Student: The target is a DUF3718 domain-containing protein from Pseudidiomarina, possibly just one domain of it: MLLLAAIGTLLPITPVSAQALSGTDELALVFCTYVRDNDSNRLRSKLRAERLRMRDIYSSVRCNDSSLIQFALRHKSYDIGRYIASSVEPEDIQASGDYEWARQHQLLDNPIGQVLRARLTQ

The starting binder is a nanobody: QVQLQESGGGLVQPGGSLRLSCAASGDLSRINLVGWYRQAPGHQRELVAVKVSRGGTNYTESVKGRFTISRDNARKMVYLQMNSLKPEDTAVYYCNALLKGPDDDDDDNYDYWGQGTQVTVSS

Predicted starting complex, target first:
């Protein structure tokens, strides 16, 4: 009689990874972490400390291969995502494909999605 | 700092209208968006309407065509005109303001909320 041992698999913890095209990966990781954690105040304070604006970093930072808006949508980080989506240039939102990405993933019915739609309807 | 105070809630029959007002104080030039949220008992708070300073407006699907958000900078007011009210619109309504990016002296609160005003729609 064969005893089948059920081996519980530990799911790997997926760490947050970040890429900066022209900056330090360490700084990009901080931004991605604050977005994951929905910590809009710390993100804003960090931008201030570095003398950066959201529009200065938006096109150059990736969080697990996602834009900051897409990453906020995945994590339901609606406070920080509203800030980001209302702060970046419309051209950068369009270039990142954020609206179409959110539509395809059915992630428009939330505060970030409403801001994205508002930016499009002028 | 910004402070927000709602008014204009109350009891109304289905099909009626209300205008919610949100009086704002402080430096309103730094507001990046304004919004109205609502929360019914036993439900999550939901965004009802948003007006982005560098953009337009958007509404949750259930209120499109019935509700209108507006902002009067001279009077420091945000409004929500609610027409054709339905019982499912019954909730506490909260005014919200989100400030622009960092300034030299601002660091702790960028997202401001009113205390809420009750809207009750019943026959």
């Amino acid at each position: 009689m064969l005893l089948l041992a059920a081996i519980g698999t530990l799911l790997p913890i997926t760490p947050v990874s970040a890429q900066a095209l022209s900056g330090t990966d360490e700084l990009a990781l901080v931004f991605c972490t604050y977005v994951r954690d929905n910590d809009s105040n710390r993100l804003r304070s960090k931008l201030r400390a570095e003398r950066l604006r959201m529009r200065d970093i938006y096109s150059s930072v990736r969080c697990n291969d996602s834009s900051l808006i897409q990453f906020a949508l995945r994590h339901k980080s609606y406070d920080i995502g509203r800030y980001i989506a209302s702060s970046v240039e419309p051209e950068d939102i369009q270039a990142s494909g954020d609206y179409e990405w959110a539509r395809q993933h059915q992630l428009l019915d939330n505060p970030i999605g409403q801001v994205l739609r508002a930016r499009l309807t002028q | 700092q910004v402070q927000l105070q709602e008014s204009g809630g109350g009891l109304v029959q289905p099909g009626g209208s209300l205008r919610l007002s949100c009086a704002a104080s402080g430096d309103l030039s730094r507001i990046n968006l304004v919004g109205w949220y609502r929360q019914a008992p036993g439900h999550q708070r939901e965004l009802v309407a948003v007006k982005v300073s560098r953009g337009g407006t958007n509404y949750t699907e259930s209120v499109k065509g019935r509700f209108t958000i507006s902002r009067d900078n001279a009077r420091k007011m945000v409004y929500l005109q609610m027409n054709s009210l339905k019982p499912e619109d019954t909730a506490v309504y909260y005014c919200n303001a989100l400030l622009k990016g960092p300034d030299d002296d601002d660091d702790d609160n960028y997202d401001y909320w009113g205390q809420g005003t009750q809207v009750t729609v019943s026959s």

Where do they meet?

Tutor: The site is mostly helical and rich in arginine. The binder's CDR2 faces target Q114 through R119, CDR1 meets target S86 and S87, and CDR3 reaches target R44, R48 and R82. Numbering is sequential along each chain, not an antibody scheme. All structures and binding effects here are computed, not measured.

Student: Binder R54 pairs with target E89 and bonds to S87 and R119, while binder D104's backbone bonds to target R48. Would you estimate that R54F+D104G improves, impairs or maintains binding?

Tutor: It likely impairs it severely. F54 only grazes target Q122, and G104 grazes target R48. Losing the polar contacts may outweigh relieving R54's repulsion from nearby target arginines.

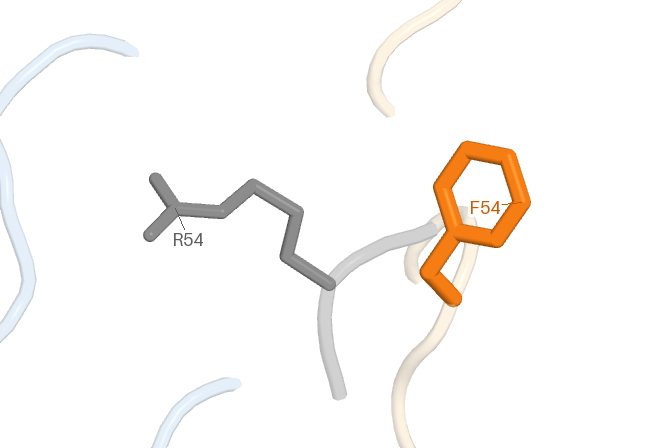
R54F, with the old binder overlaid on the new pose: old side chain gray, new orange, and no target residue (otherwise blue) near enough to draw. Here and below, any dashes link polar atoms that lie close in one sampled model; some don't hold up in repeat predictions, and the text doesn't count them.

Student: Near R54, binder G56 bonds backbone to backbone with target A118. Describe the consequence of R54K+G56R.

Tutor: Decline, predicted to be steep. No reliable pose emerges. Two positive side chains, one replacing a compact glycine, may sit poorly near target R119.

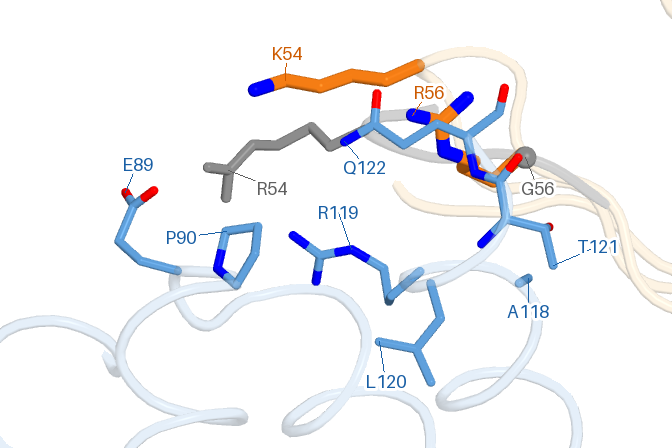
R54K+G56R overlaid on the earlier pose, near target E89, A118 and R119.

Student: Binder V50 rests against target Q114, and binder D106's backbone bonds to target R48. Is binding better after V50H+D106E, or not?

Tutor: It's predicted to be far worse, with the binder's placement uncertain. Histidine may be too bulky or polar here, but neither mutation is isolated.

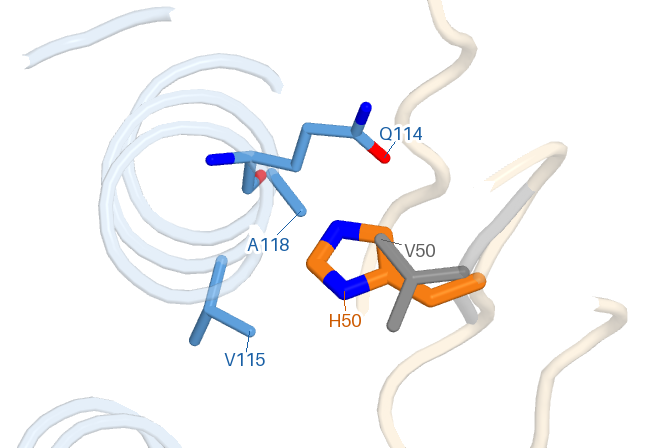
V50H overlaid on the earlier pose, beside target Q114, V115 and A118.

Student: Binder N32 hydrogen-bonds to target S86 and S87, and L99's backbone to target R44. Binder D105 and D108 graze target R48 and N41. Does N32K+L99E+D105Y+D108G leave binding intact?

Tutor: No, predicted binding falls sharply. K32 still bonds to target S87, E99 has no stable partner, and Y105 and G108 touch only lightly. The pose shifts and binder R54 loses its bonds, which may explain the fall.

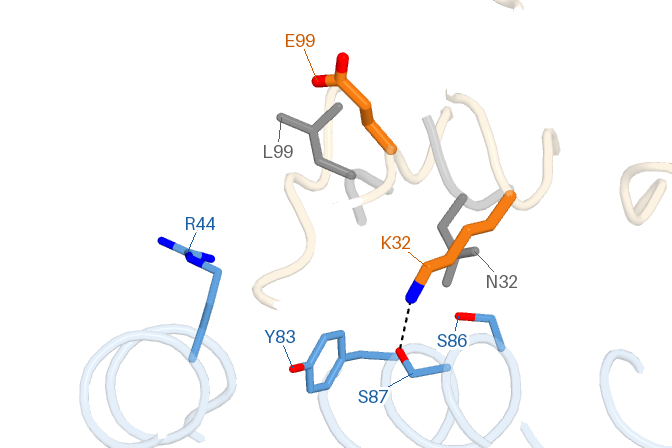
N32K+L99E with target R44, Y83, S86 and S87.

Student: V50I+D105S changes the valine against target Q114 and the aspartate grazing target R48. What is your estimate?

Tutor: It likely impairs binding greatly. Yet I50 touches target Q114, V115 and A118, and S105's backbone bonds to target R48. The contacts don't explain this result.

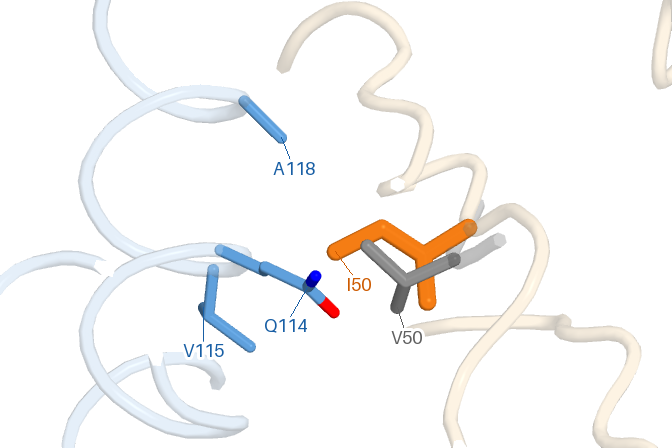
V50I with target Q114, V115 and A118.

Student: N32I+T57K changes the asparagine bonded to target S86 and S87, and a threonine whose backbone bonds to target T121. In one word?

Tutor: Decline, and a large one by prediction. There is no trustworthy pose. Isoleucine's side chain cannot hydrogen-bond to the serines, which may contribute.

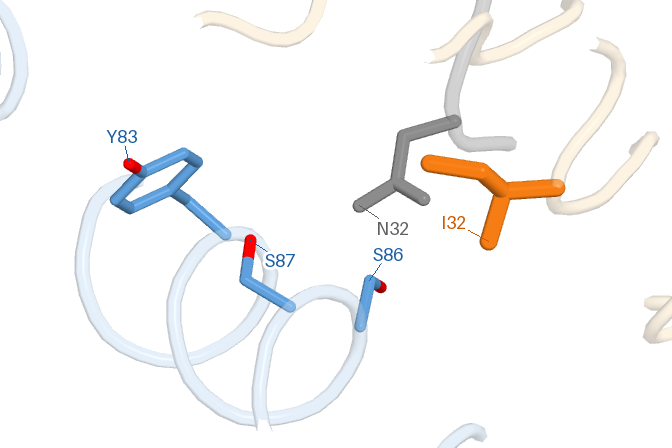
N32I with target Y83, S86 and S87.

Student: Binder N58 lies against target Q114, R117 and A118, and binder D103's backbone bonds to target R48. Is binding better after N58S+D103N?

Tutor: Better, yes, in the prediction, so this design replaces the start as the baseline. S58 keeps those neighbors and adds a hydrogen bond to target Q114, while N103 has no lasting contact. Binder L33 and V50 now reach target V115, suggesting that the shorter serine allows a closer fit.

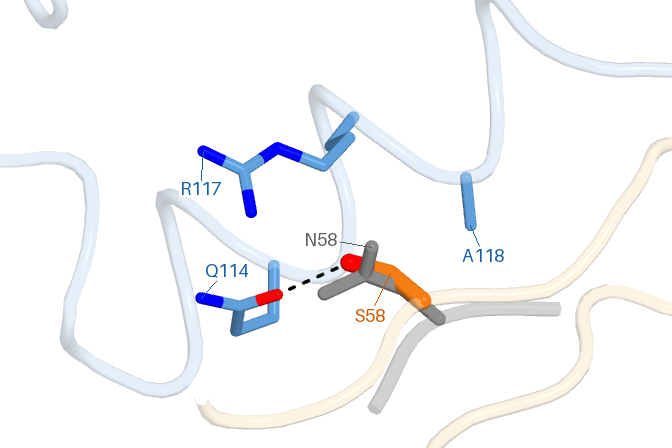
N58S with target Q114, R117 and A118.

Student: Binder V52 touches target A118 and R119. Y59 grazes target Q114 and R117, D105 grazes target R48, and N109 has no stable partner. Does V52A+Y59S+D105W+N109Q leave binding intact?

Tutor: Yes, and it improves predicted binding, becoming the baseline. The pose shifts. A52 keeps its neighbors, S59's backbone bonds to target Q114, and W105 skims target R53. Q109 bonds to target R44, S86 and S87. Glutamine's longer reach plausibly helps, but the four mutations share the credit.

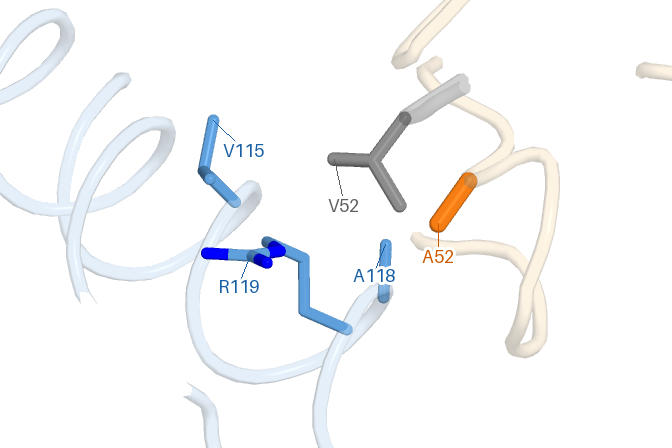
V52A with target V115, A118 and R119.

Student: Binder N32 now bonds only to target S86's backbone, and binder S59's backbone to target Q114. Does N32S+S59Y improve, impair or maintain binding?

Tutor: It likely impairs it. Y59 keeps the backbone bond, but S32 loses steady contact, perhaps because serine is too short.

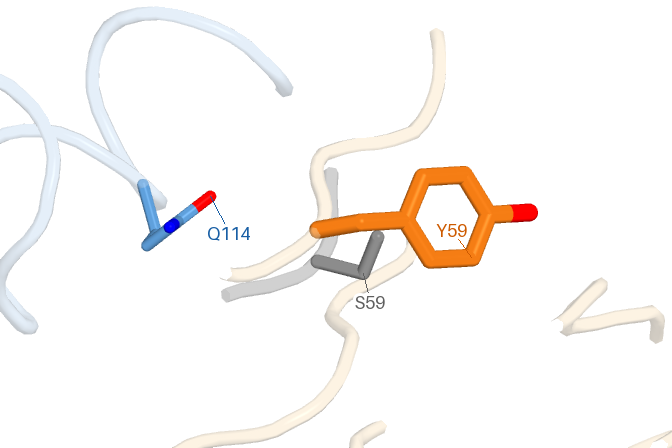
S59Y with target Q114.

Student: Binder G55 skims target A118, T121 and Q122, and G56 bonds to the first two. Binder D107 engages target R53, M54 and R55, and D111 pairs with target R82. A verdict on G55D+G56T+D107R+D111H?

Tutor: Decline, computed to be large, with no dependable pose. Removing two salt bridges to target arginines probably hurts, and replacing the glycines may strain CDR2.

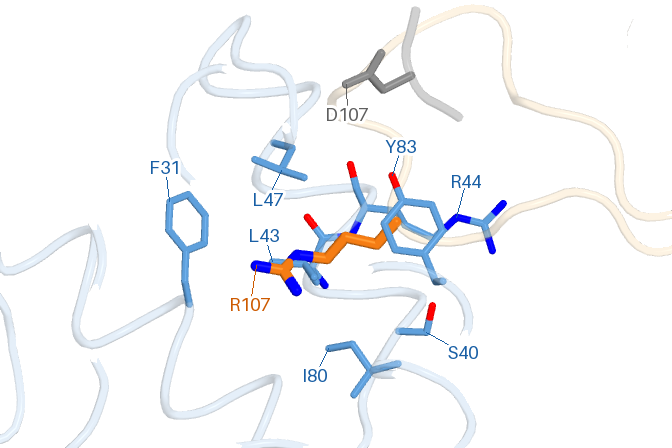
D107R overlaid on the earlier pose, near target R44, L47 and Y83.

Student: Binder L98 only brushes target R82 and S86, and L99 has no steady partner. Is binding better after L98Y+L99V, or not?

Tutor: Better, yes, as modelled, and this becomes the baseline. Y98 lies against target R82 and S86 and hydrogen-bonds to R44. Its ring and hydroxyl seem to suit this polar patch. V99 makes no stable contact, though it could help indirectly.

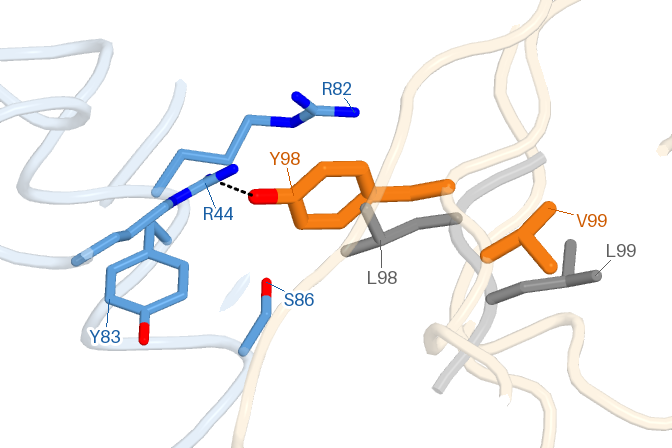
L98Y+L99V with target R44, R82, Y83 and S86.

Student: Binder D107 touches target R53, Y83 and S87 and bonds to M54's backbone. Binder Q109 bonds to target R44 and S87. Does D107P+Q109A leave binding intact?

Tutor: No, it badly impairs predicted binding. P107 meets target L47, R48 and Y83, while A109 touches target Y83 and keeps its backbone bond to R44. Neither side chain can hydrogen-bond, so the lost links to target M54 and S87 may be the cost.

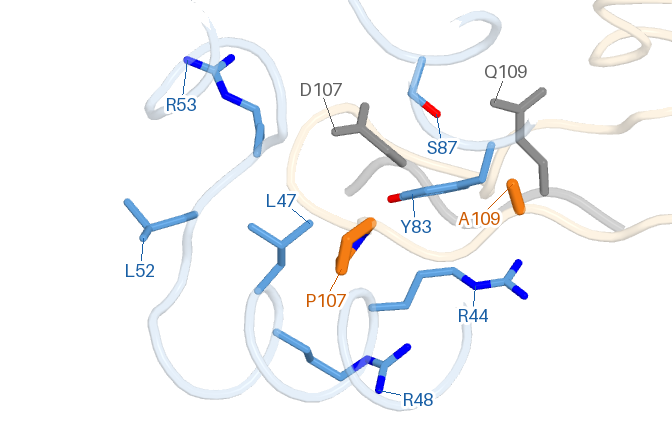
D107P+Q109A with target R44, L47, R48 and Y83.

Student: Binder A52 touches target A118 and R119, S58 bonds to target Q114 and R117, Y98 bonds to target R44, and W105 skims target R48 and R53. Your estimate for A52V+S58N+Y98Q+W105D?

Tutor: It likely impairs binding heavily. V52 and D105 change contacts little. N58 stays in contact without its hydrogen bonds, and Q98 trades tyrosine's contacts for a bond to target S86. Both losses plausibly contribute.

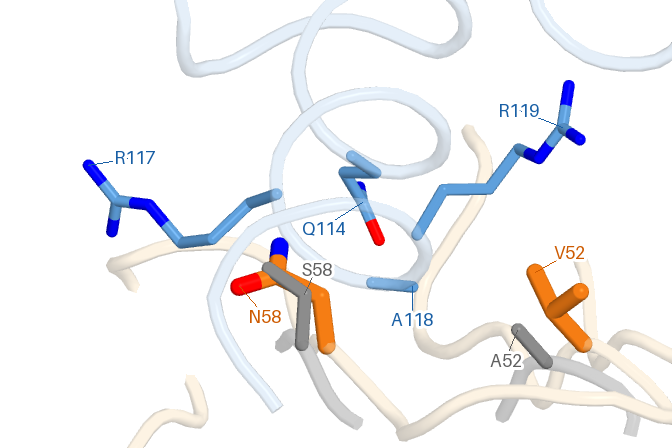
S58N+A52V with target Q114, R117, A118 and R119.

Student: Binder T57 grazes target A118 and T121, while Y98, D107 and D111 hold target R44, M54 and R82 respectively. Describe T57S+Y98Q+D107S+D111V.

Tutor: Decline, expected to be severe. S57 grazes target A118, Q98 bonds to target S86, S107 retains only target R53, and V111 has no stable partner. Stripping CDR3 of a ring and two negative charges probably suits this basic surface poorly.

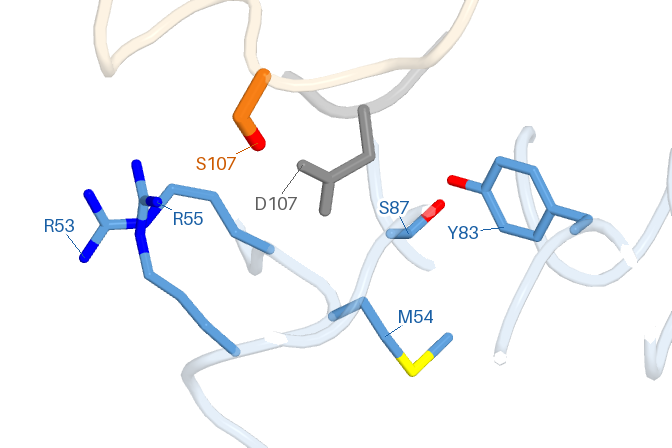
D107S with target R53, M54, R55, Y83 and S87.

Student: Binder L33 touches target V115, and S58 bonds to target Q114 and R117. Is binding better after L33F+S58Y?

Tutor: No, it's predicted to be much worse. F33 also reaches target A118 and R119, but binder A52 loses them, and Y58 lacks serine's hydrogen bonds. The rings may crowd this helix.

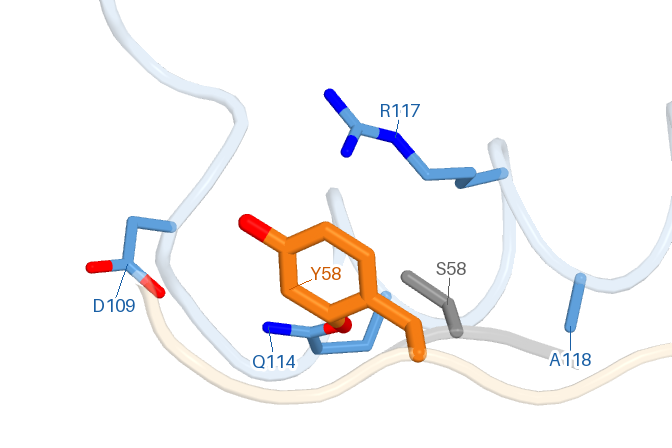
S58Y with target D109, Q114, R117 and A118.

Student: Binder N32 bonds to target S86, and Y98 spans target R44, R82 and S86. Does N32S+Y98R leave binding intact?

Tutor: No, modelled binding drops greatly. S32 again loses its hold. R98 bonds to target R82's backbone but brings positive charge beside that arginine, so repulsion may add to the loss.

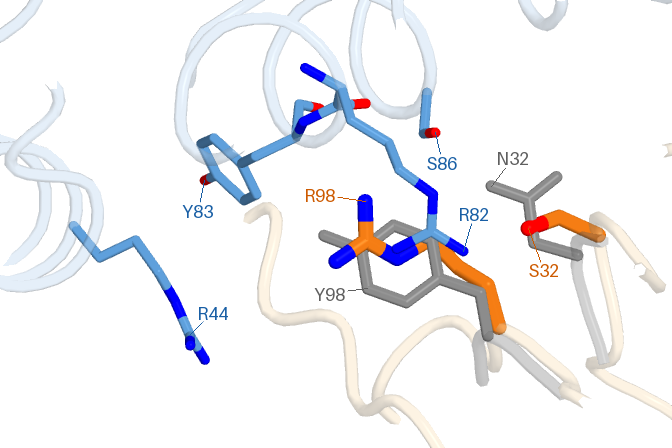
Y98R+N32S with target R44, R82, Y83 and S86.

Student: Binder A52 sits against target A118 and R119, and W105 brushes target R48 and R53. Would A52L+W105Q improve, impair or maintain binding?

Tutor: It likely impairs it. L52 keeps the same neighbors and Q105 skims target R53, but binder L33 loses target V115. Leucine may hold the surfaces apart.

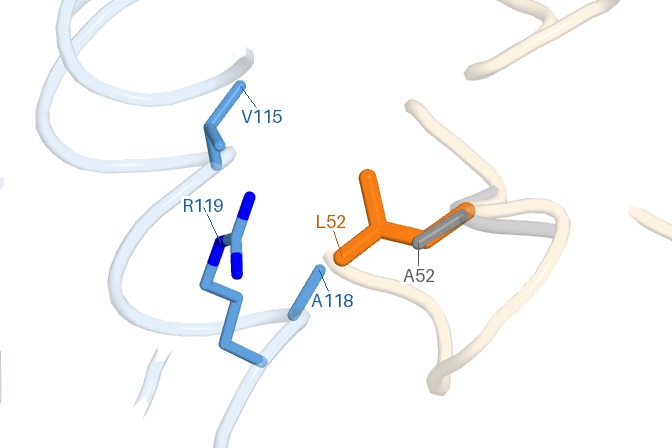
A52L with target V115, A118 and R119.

Student: Binder N32, D107, Q109 and D111 bond to target S86, M54, S87 and R82 respectively. A verdict on N32F+D107N+Q109E+D111L?

Tutor: Decline, by prediction. F32 rests on target S86, N107 bonds to target R44, L52, M54 and Y83, and L111 has no steady contact. E109 takes over the salt bridge to target R82, which may partly offset the lost bonds.

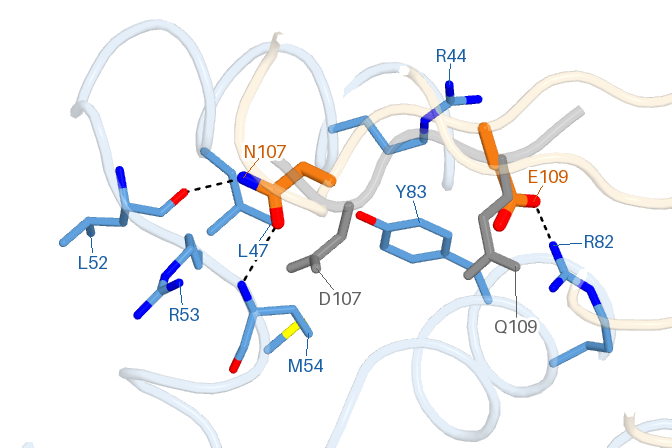
D107N+Q109E with target R44, L52, M54, R82 and Y83.

Student: Which design is best overall?

Tutor: The one carrying N58S+D103N, V52A+Y59S+D105W+N109Q and L98Y+L99V. Its interface is confidently modelled, and it is predicted to bind far better than the start: QVQLQESGGGLVQPGGSLRLSCAASGDLSRINLVGWYRQAPGHQRELVAVKASRGGTSSTESVKGRFTISRDNARKMVYLQMNSLKPEDTAVYYCNAYVKGPNDWDDDQYDYWGQGTQVTVSS

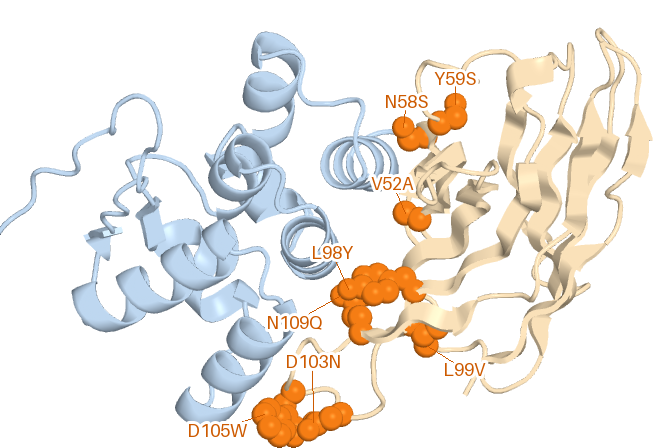
The final complex, with the target pale blue, the binder pale orange and side chains that differ from the start as orange spheres.

Student: What does this target want from a binder?

Tutor: Every design combines mutations, so individual preferences are inferences. Against the target helix from Q114 to R119, the predictions favor compact binder residues: alanine at 52, glycine at 56 and a hydrogen-bonding serine at 58, with L33 and V50 supplying modest hydrophobic contact.

Around target R44, R82, S86 and S87, they favor polar binder side chains with enough reach: N32, Y98 and Q109. They also favor acids near the arginines, with binder D107 beside target R53, D108 paired with target R48 and D111 with target R82.

They disfavor added bulk against that helix, new positive charge near the arginines, and trading hydrogen bonds or salt bridges for nonpolar contact.